# Nanobody variants against a Clostridium DUF4258 domain-containing protein

Target, a DUF4258 domain-containing protein from Clostridium: MLNIIVTKHAINRYISRILSDGEKVNITKIKEDLINIALNGQLITKKKMINEENSWKKVIQYDGITILVIEKKCSLVIITCLGDNTAHKWYKTQKLKDQRRLY

Starting nanobody (both chains numbered sequentially): EVQLVESGGGVVQPGGSLRLSCAASRFILRFSTQYWYRQAAGIERELIASIDSSGEIDYVKSVKGRFTISRDNSENTMYLQMNSLRAEDTGLYYCAKFNPVTGINEPGDFHVDLYWGQGTLVTVSS

Computed backbone of the complex, before any changes:
């Protein structure tokens, strides 16, 4: 049995990074979207957590959204997210050298 | 582990055409954004084209109208059709994929980076 936890931080990042300006915030929909990515997305990396037994840091991507999760024995904690459109806009303006930073 | 393998590079005369392929493995192309970059000798890699998860495409001015990016999701392969090639198009061509990474010192968020292929050489010589 897997208990999925959506952190307040992940919700805040969804609001700031993924929602369009002026888009209405719907917390329930945001949680559902993040949970869907965690369950149905493509695992990109999985690394064992240092100093925590049976804990894994996972990066999962689905439909232009990337999430970071911590998987434990009976739980999966969604930590943060990032949208492709944010990174895409940054790379389109790459004429300004060395500006690859998280917003 | 994500892998990107470019192919299709070669030697071509000015005005000729080439089609580059980027085969992806261990990830699904349509779930993230991919890019084509090129690098001429002695300069930094430059972005030339991108295709996002929704299929939205963008090109830099120097290749727009001559190059066409496409993606075959059933083959999990991205392409770059290059027409009307010029000497200044000579270089090493890379496909790249959006790769958000987490730093050990910042375990609660991402740094933006790219996965890179090994590159395929395109030489346009008269």
């Amino acid at each position: 049995m897997l208990n999925i936890i959506v952190t307040k931080h992940a919700i805040n990042r969804y609001i700031s990074r993924i929602l369009s300006d002026g888009e209405k915030v719907n917390i329930t929909k945001i949680k559902e979207d993040l949970i869907n990515i965690a369950l149905n997305g493509q695992l990109i990396t999985k690394k064992k957590m240092i100093n925590e037994e049976n804990s894994w840091k996972k990066v999962i991507q689905y439909d232009g959204i990337t999430i970071l999760v911590i998987e434990k024995k009976c739980s999966l904690v969604i930590i943060t997210c990032l949208g492709d459109n944010t990174a895409h806009k940054w790379y389109k303006t790459q004429k300004l050298k060395d500006q690859r930073r998280l917003y | 582990e994500v892998q990107l393998v470019e192919s299709g590079g070669g030697v071509v005369q000015p005005g000729g055409s080439l089609r580059l392929s980027c085969a992806a493995s261990r990830f699904i192309l349509r779930f993230s954004t991919q890019y084509w970059y090129r690098q001429a000798a002695g300069i930094e890699r430059e972005l030339i084209a991108s295709i996002d998860s929704s299929g939205e495409i963008d090109y830099v001015k120097s290749v727009k109208g001559r190059f066409t990016i496409s993606r075959d999701n059933s083959e999990n392969t991205m392409y770059l059709q290059m027409n009307s090639l010029r000497a200044e198009d000579t270089g090493l061509y890379y496909c790249a994929k959006f790769n958000p990474v987490t730093g050990i010192n910042e375990p609660g968020d991402f740094h933006v980076d790219l996965y890179w292929g090994q590159g395929t050489l395109v030489t346009v010589s008269s």

All structures and outcomes are computational predictions that have not been tested experimentally.

## 1. F27N

There was reason to expect that F27N weakened binding relative to the starting design. Phe27 in CDR1 had only grazed target Gln42 and Ile44, yet the asparagine variant could not be placed reliably. Such marginal contacts did not explain the loss.

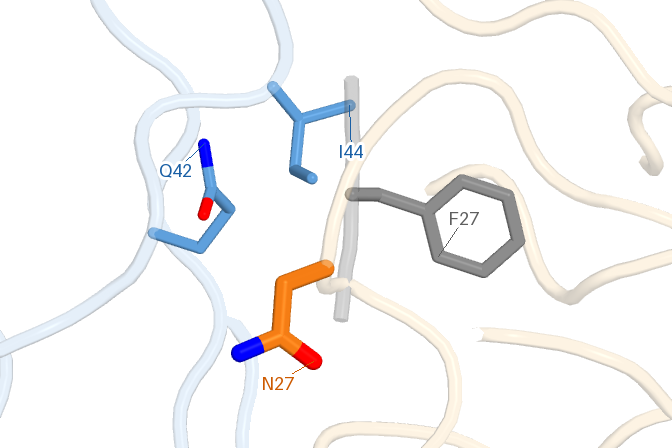
F27N laid onto the earlier pose near target Gln42 and Ile44, with the old side chain gray, the new one orange and target residues blue. In every panel, a dashed line is a polar contact in that particular model; only those that persist from model to model count as bonds in the text.

## 2. F31R/S32E

Carrying F31R/S32E, the modelled complex appeared less stable than the starting one. In CDR1, Phe31 had rested against target Gln42, Gln61 and Tyr62 and shared a backbone hydrogen bond with Gly64, while binder Ser32 brushed target Gln61 and Asp84. With both positions charged, no dependable pose emerged, and the two effects could not be separated.

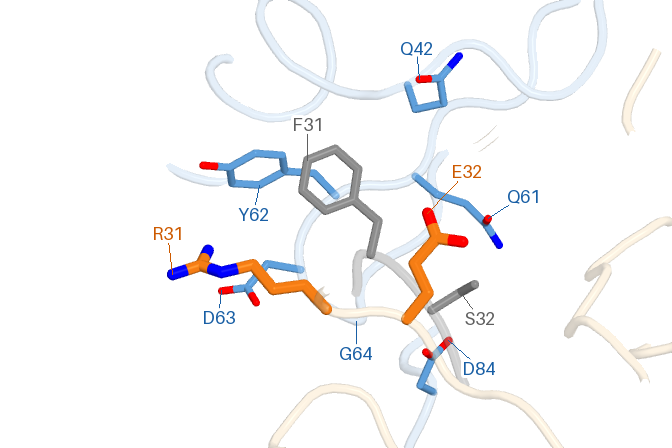
F31R/S32E laid onto the earlier pose, with target Gln42, Gln61, Tyr62 and Asp84.

## 3. F31Q

Introducing F31Q lowered the binder's predicted affinity. The pose became uncertain, suggesting that a flexible amide could not replace the flat ring lying against target Gln42, Gln61 and Tyr62.

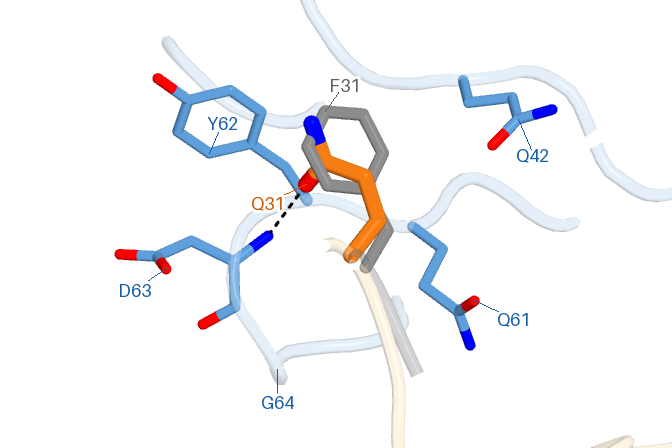
F31Q beside target Gln42, Gln61 and Tyr62.

## 4. D52T

Predicted affinity after D52T stood above that of the starting design, and the mutation was carried forward. Asp52 in CDR2 had lacked a steady partner, whereas Thr52 leaned on target His88. Binder Arg26 and Ser53 gained hydrogen bonds to target Gln42 and Asp84, respectively, although binder Thr33 and Phe98 stopped packing against Asp84. Removing a negative charge near that aspartate may have helped alongside the new contact.

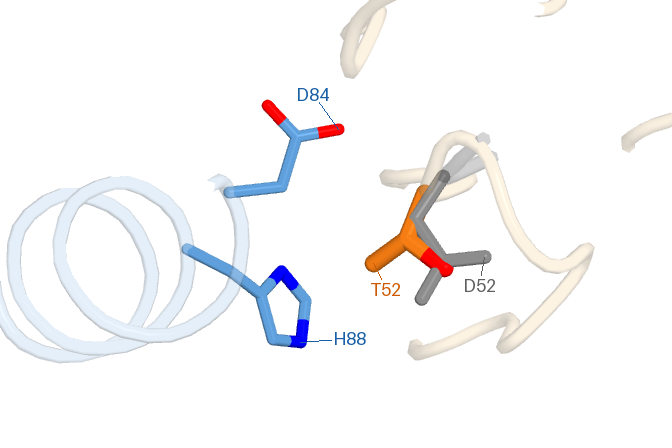
D52T with target Asp84 and His88.

## 5. T33H

T33H was predicted to leave the binder far less able to bind than the best design so far. Thr33 in CDR1 had hydrogen-bonded to target Asp84 through both backbone and side chain. Histidine yielded no reliable pose, perhaps because its ring was too bulky for a site suited to a small hydroxyl.

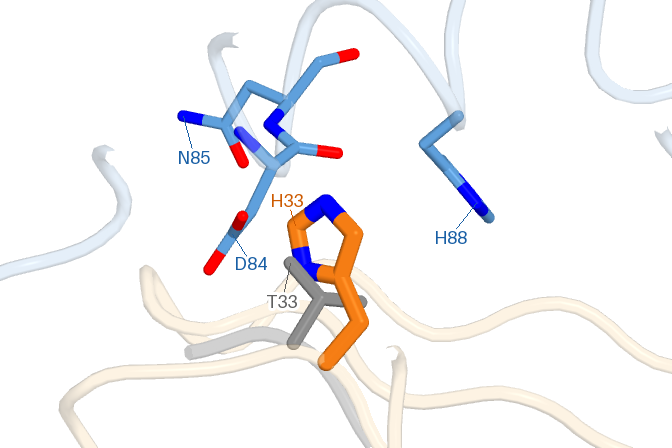
T33H with target Asp84, Asn85 and His88.

## 6. D113N

D113N was expected to make binding weaker. Neither residue at this CDR3 position touched the target steadily, but the pose shifted. Binder Arg26 and Thr102 lost hydrogen bonds to target Gln42 and Lys57, and binder Phe98 left target Leu82. The aspartate may have acted indirectly, by supporting the loop's shape.

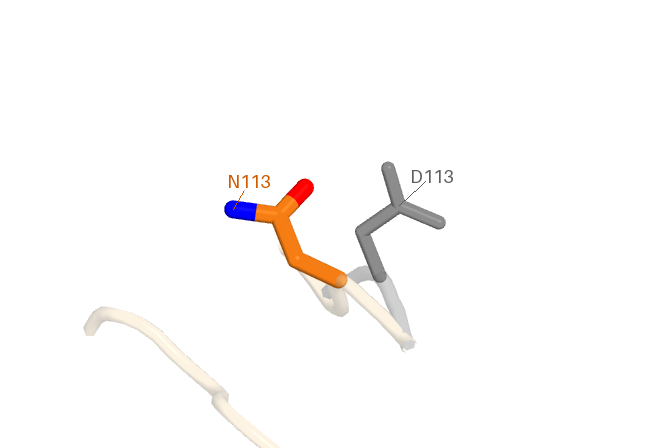
D113N with the old binder laid onto the new pose and no target residue close enough to draw.

## 7. F98P/D113E

With F98P/D113E, the computed complex appeared far less stable than that of the best design so far, and its arrangement was uncertain. In CDR3, Asp113 had no steady partner, while Phe98 had covered target Leu82 and Ala87. Proline removes the aromatic ring and constrains the backbone, a plausible cause, although neither mutation was tested alone.

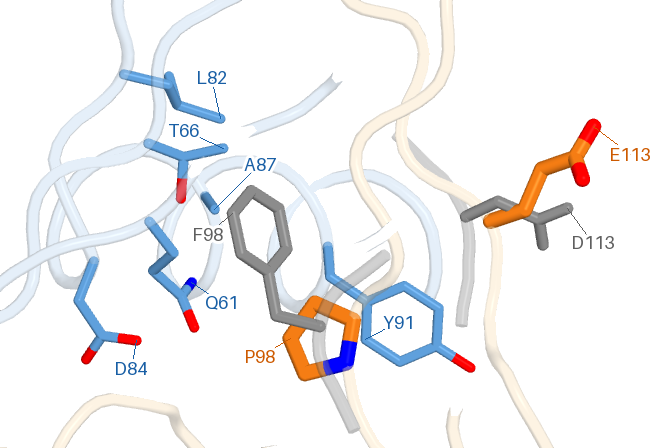
F98P/D113E with target Leu82, Ala87 and Tyr91.

## 8. S53A/G108Y

Introducing S53A/G108Y raised predicted affinity, and both mutations were kept alongside D52T. In CDR2, Ala53 gave up serine's hydrogen bonds to target Asp84 and lay against Asp63. In CDR3, Gly108 had skimmed target His9, Ile79 and Thr80, whereas the tyrosine settled onto target Met49 and Leu68. The backbone of binder Pro107 also gained a hydrogen bond to target Lys57. Covering nonpolar surface may have driven the gain, but the mutations were made together.

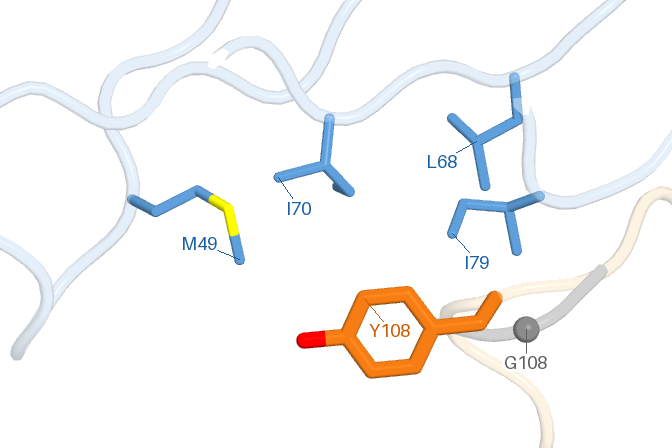
G108Y with target Met49, Leu68, Ile70 and Ile79.

## 9. F98Y

Modelled affinity after F98Y fell far below that of the best design so far. Tyr98 in CDR3 kept the contacts with target Leu82 and Ala87, added Gly83 and Asp84, and hydrogen-bonded to the Gly83 backbone. However, binder Tyr35 came away from target His88. Accommodating the hydroxyl may have cost more than the new bond returned.

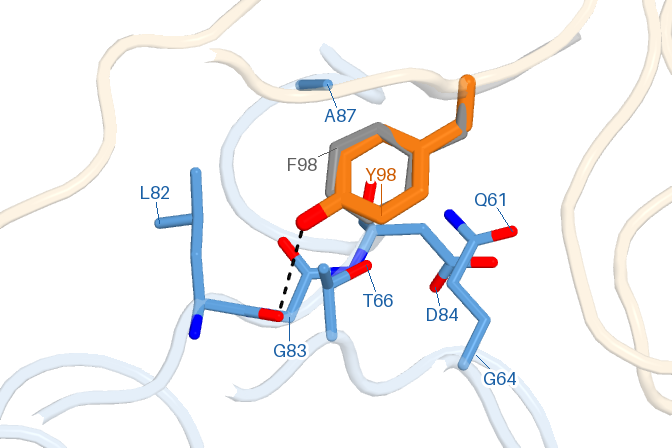
F98Y with target Leu82, Gly83, Asp84 and Ala87.

## 10. F27P

The F27P variant was predicted to be less able to bind the target. Pro27 still grazed target Gln42 but no longer reached Ile44. Binder Arg26 gained a hydrogen bond to the Ile44 backbone, but binder Arg30 lost its salt bridge to target Asp63, and binder Tyr108 left target Leu68. Proline may have reshaped CDR1.

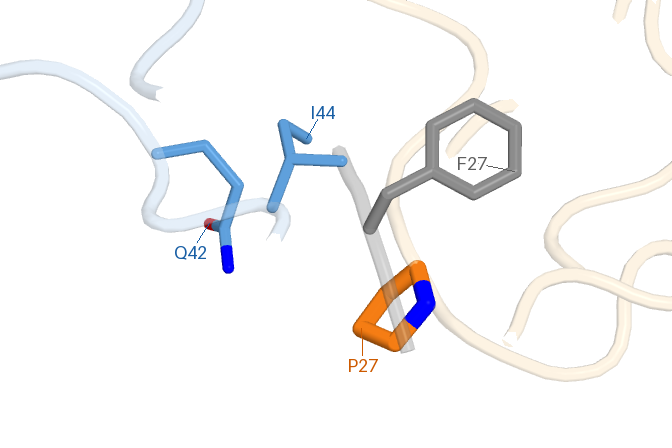
F27P with target Gln42 and Ile44.

## 11. F98Y/F110L

There was reason to expect weaker binding from F98Y/F110L. In CDR3, Tyr98 again bonded to target Gly83, and its backbone bonded to target Gln61. Binder Leu110 retained the phenylalanine's partners on the target strands (Val59, Thr66, Ile67, Leu68, Thr80, Cys81 and Leu82), while binder Tyr108 lost Leu68. The penalty was milder than for F98Y alone, suggesting that leucine was tolerated at position 110, at least in this background.

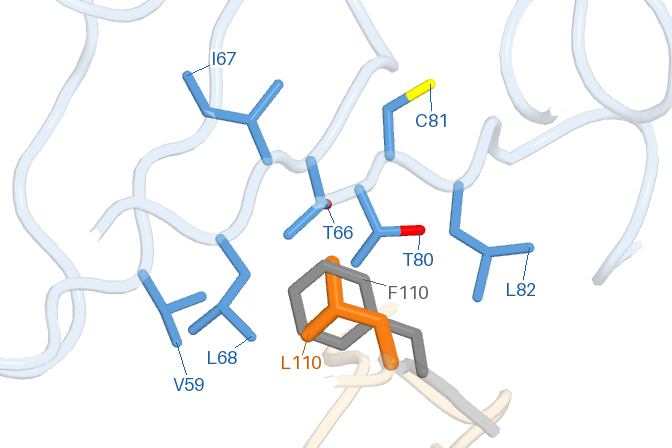
F110L among target Val59, Thr66, Leu68, Thr80 and Leu82.

## 12. F31R

Carrying F31R, the modelled complex appeared far less stable than that of the best design so far. Binder Phe31 had lain against target Gln42, Gln61 and Tyr62, with backbone hydrogen bonds to Asp63 and Gly64. Arginine alone was enough to leave the pose unresolved, probably because a long, charged chain fitted this surface poorly.

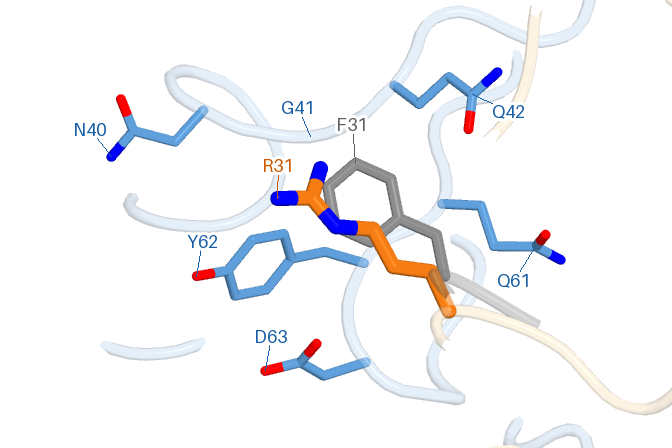
F31R with target Gln42, Gln61, Tyr62 and Asp63.

## 13. D58Q/F110H

Introducing D58Q/F110H sharply lowered predicted affinity, and no trustworthy pose was obtained. Asp58 in CDR2 had formed a salt bridge with target Lys92, and binder Phe110 had occupied the patch around target Val59, Leu68 and Leu82. The lost charge, the more polar ring or both could have been responsible.

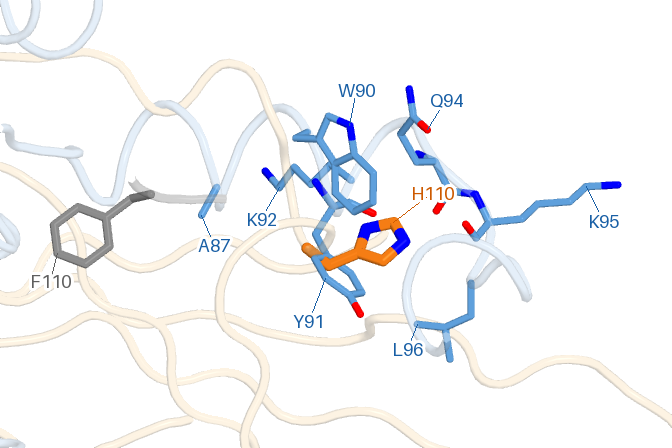
F110H laid onto the earlier pose, with target Trp90, Tyr91 and Lys92.

## 14. Y108S

Computed affinity after Y108S stood below that of the best design so far. Ser108 in CDR3 gave up target Met49 and Leu68 and, like the original glycine, merely skimmed His9, Ile79 and Thr80. Because binder Ala53 was still present, this supported a contribution from the tyrosine itself.

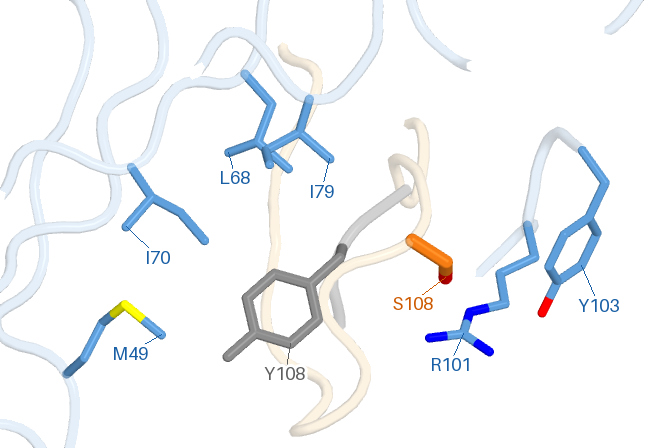
Y108S with target Met49, Leu68 and Ile79.

## 15. F31E

F31E was predicted to leave the binder far less able to bind. Glu31 kept contact with target Tyr62 and hydrogen-bonded to the Asp63 and Gly64 backbones, but lost the packing against Gln42 and Gln61. Binder Tyr37 and Ile104 reached target Leu96 and Lys47, while binder Pro107 and Tyr108 lost their hold on target Lys57, Met49 and Leu68. Hydrogen bonds apparently could not replace the ring, and nearby Asp63 may have disfavored another negative charge.

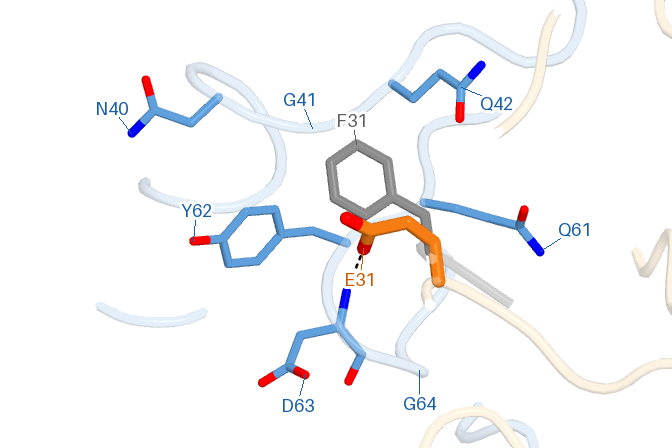
F31E with target Gln42, Gln61, Tyr62, Asp63 and Gly64.

## 16. F110S/H111Q

F110S/H111Q was expected to make binding much weaker, and the binder could not be positioned with confidence. In CDR3, His111 had made no lasting contact, whereas Phe110 had spanned the target strands around Val59, Leu68 and Leu82. Leaving that patch uncovered was the likelier cause, although an effect of H111Q was not excluded.

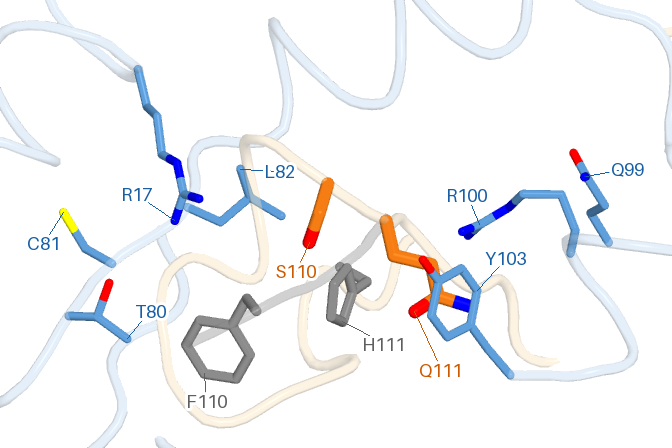
F110S/H111Q laid onto the earlier pose, with target Arg17, Thr80, Cys81 and Leu82.

## 17. F98L

With F98L, the predicted complex appeared far more stable than that of the best design so far, and the mutation was kept. Phe98 in CDR3 had contacted target Leu82 and Ala87, whereas the leucine nestled against helical Ala87, His88 and Tyr91. Taken with the tyrosine result, this suggested that a smaller, branched nonpolar side chain fitted the helix better than an aromatic ring.

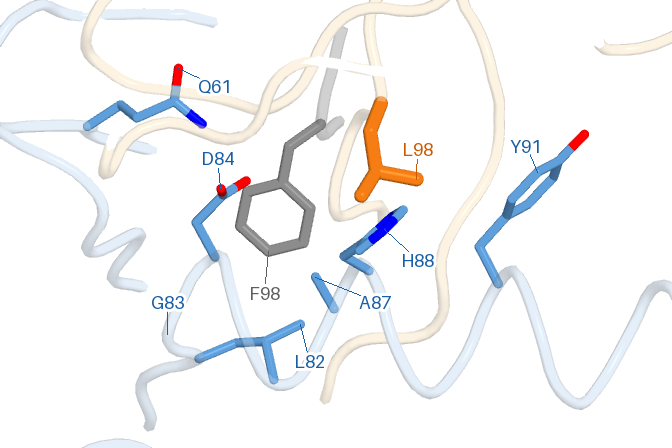
F98L with target Leu82, Ala87, His88 and Tyr91.

## 18. S32W/S54Q

Introducing S32W/S54Q greatly lowered predicted affinity and left the pose undetermined. Ser32 in CDR1 had lightly touched target Gln61 and Asp84, and Ser54 in CDR2 had brushed target Asn85. Either larger side chain may have crowded the interface.

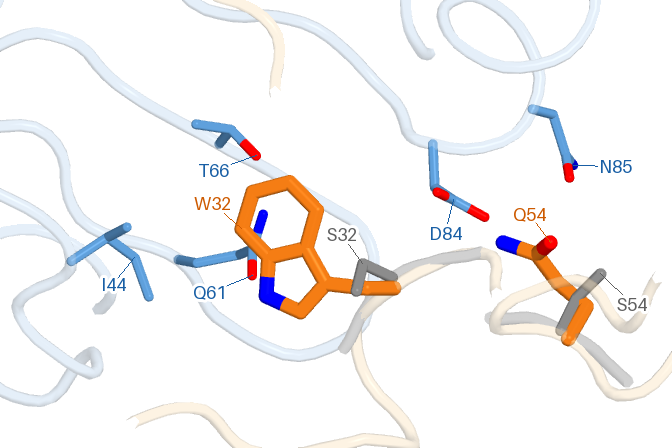
S32W/S54Q laid onto the earlier pose, with target Gln61, Asp84 and Asn85.

## Final design and target preferences

The best design overall carried D52T/S53A/F98L/G108Y, had a confidently modelled interface and was predicted to bind far better than the start.

Final sequence: EVQLVESGGGVVQPGGSLRLSCAASRFILRFSTQYWYRQAAGIERELIASITASGEIDYVKSVKGRFTISRDNSENTMYLQMNSLRAEDTGLYYCAKLNPVTGINEPYDFHVDLYWGQGTLVTVSS

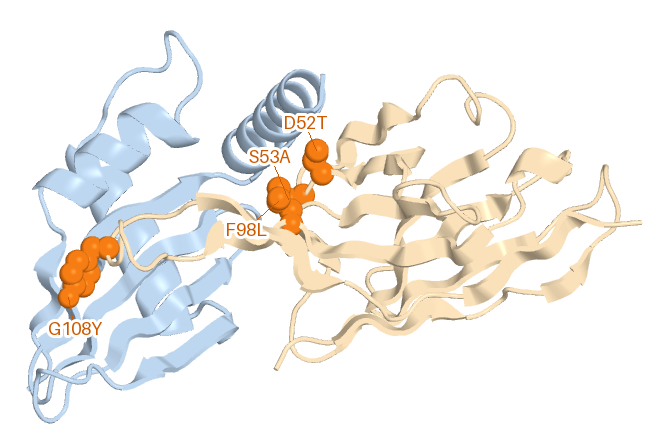
The final complex, with the target pale blue, the binder pale orange and the side chains changed by D52T/S53A/F98L/G108Y as orange spheres.

The predictions favored a binder that covered the target with aromatic and nonpolar side chains: Phe31 against target Gln42, Gln61 and Tyr62, Phe110 (or possibly leucine) on the strands, Tyr108 against target Met49, and Leu98 on the helix. Near target Asp84 and His88, they favored small, uncharged threonines at binder positions 33 and 52. Binder Asp109 formed salt bridges with target Arg13 and Arg17, but was never varied.

They disfavored polar or charged replacements at binder position 31, tyrosine at 98, histidine at 33 and serine at 108, as well as the paired mutations that made 110 polar or enlarged 32 and 54. They also favored retaining binder Phe27 and Asp113, despite their slight or absent contact with the target.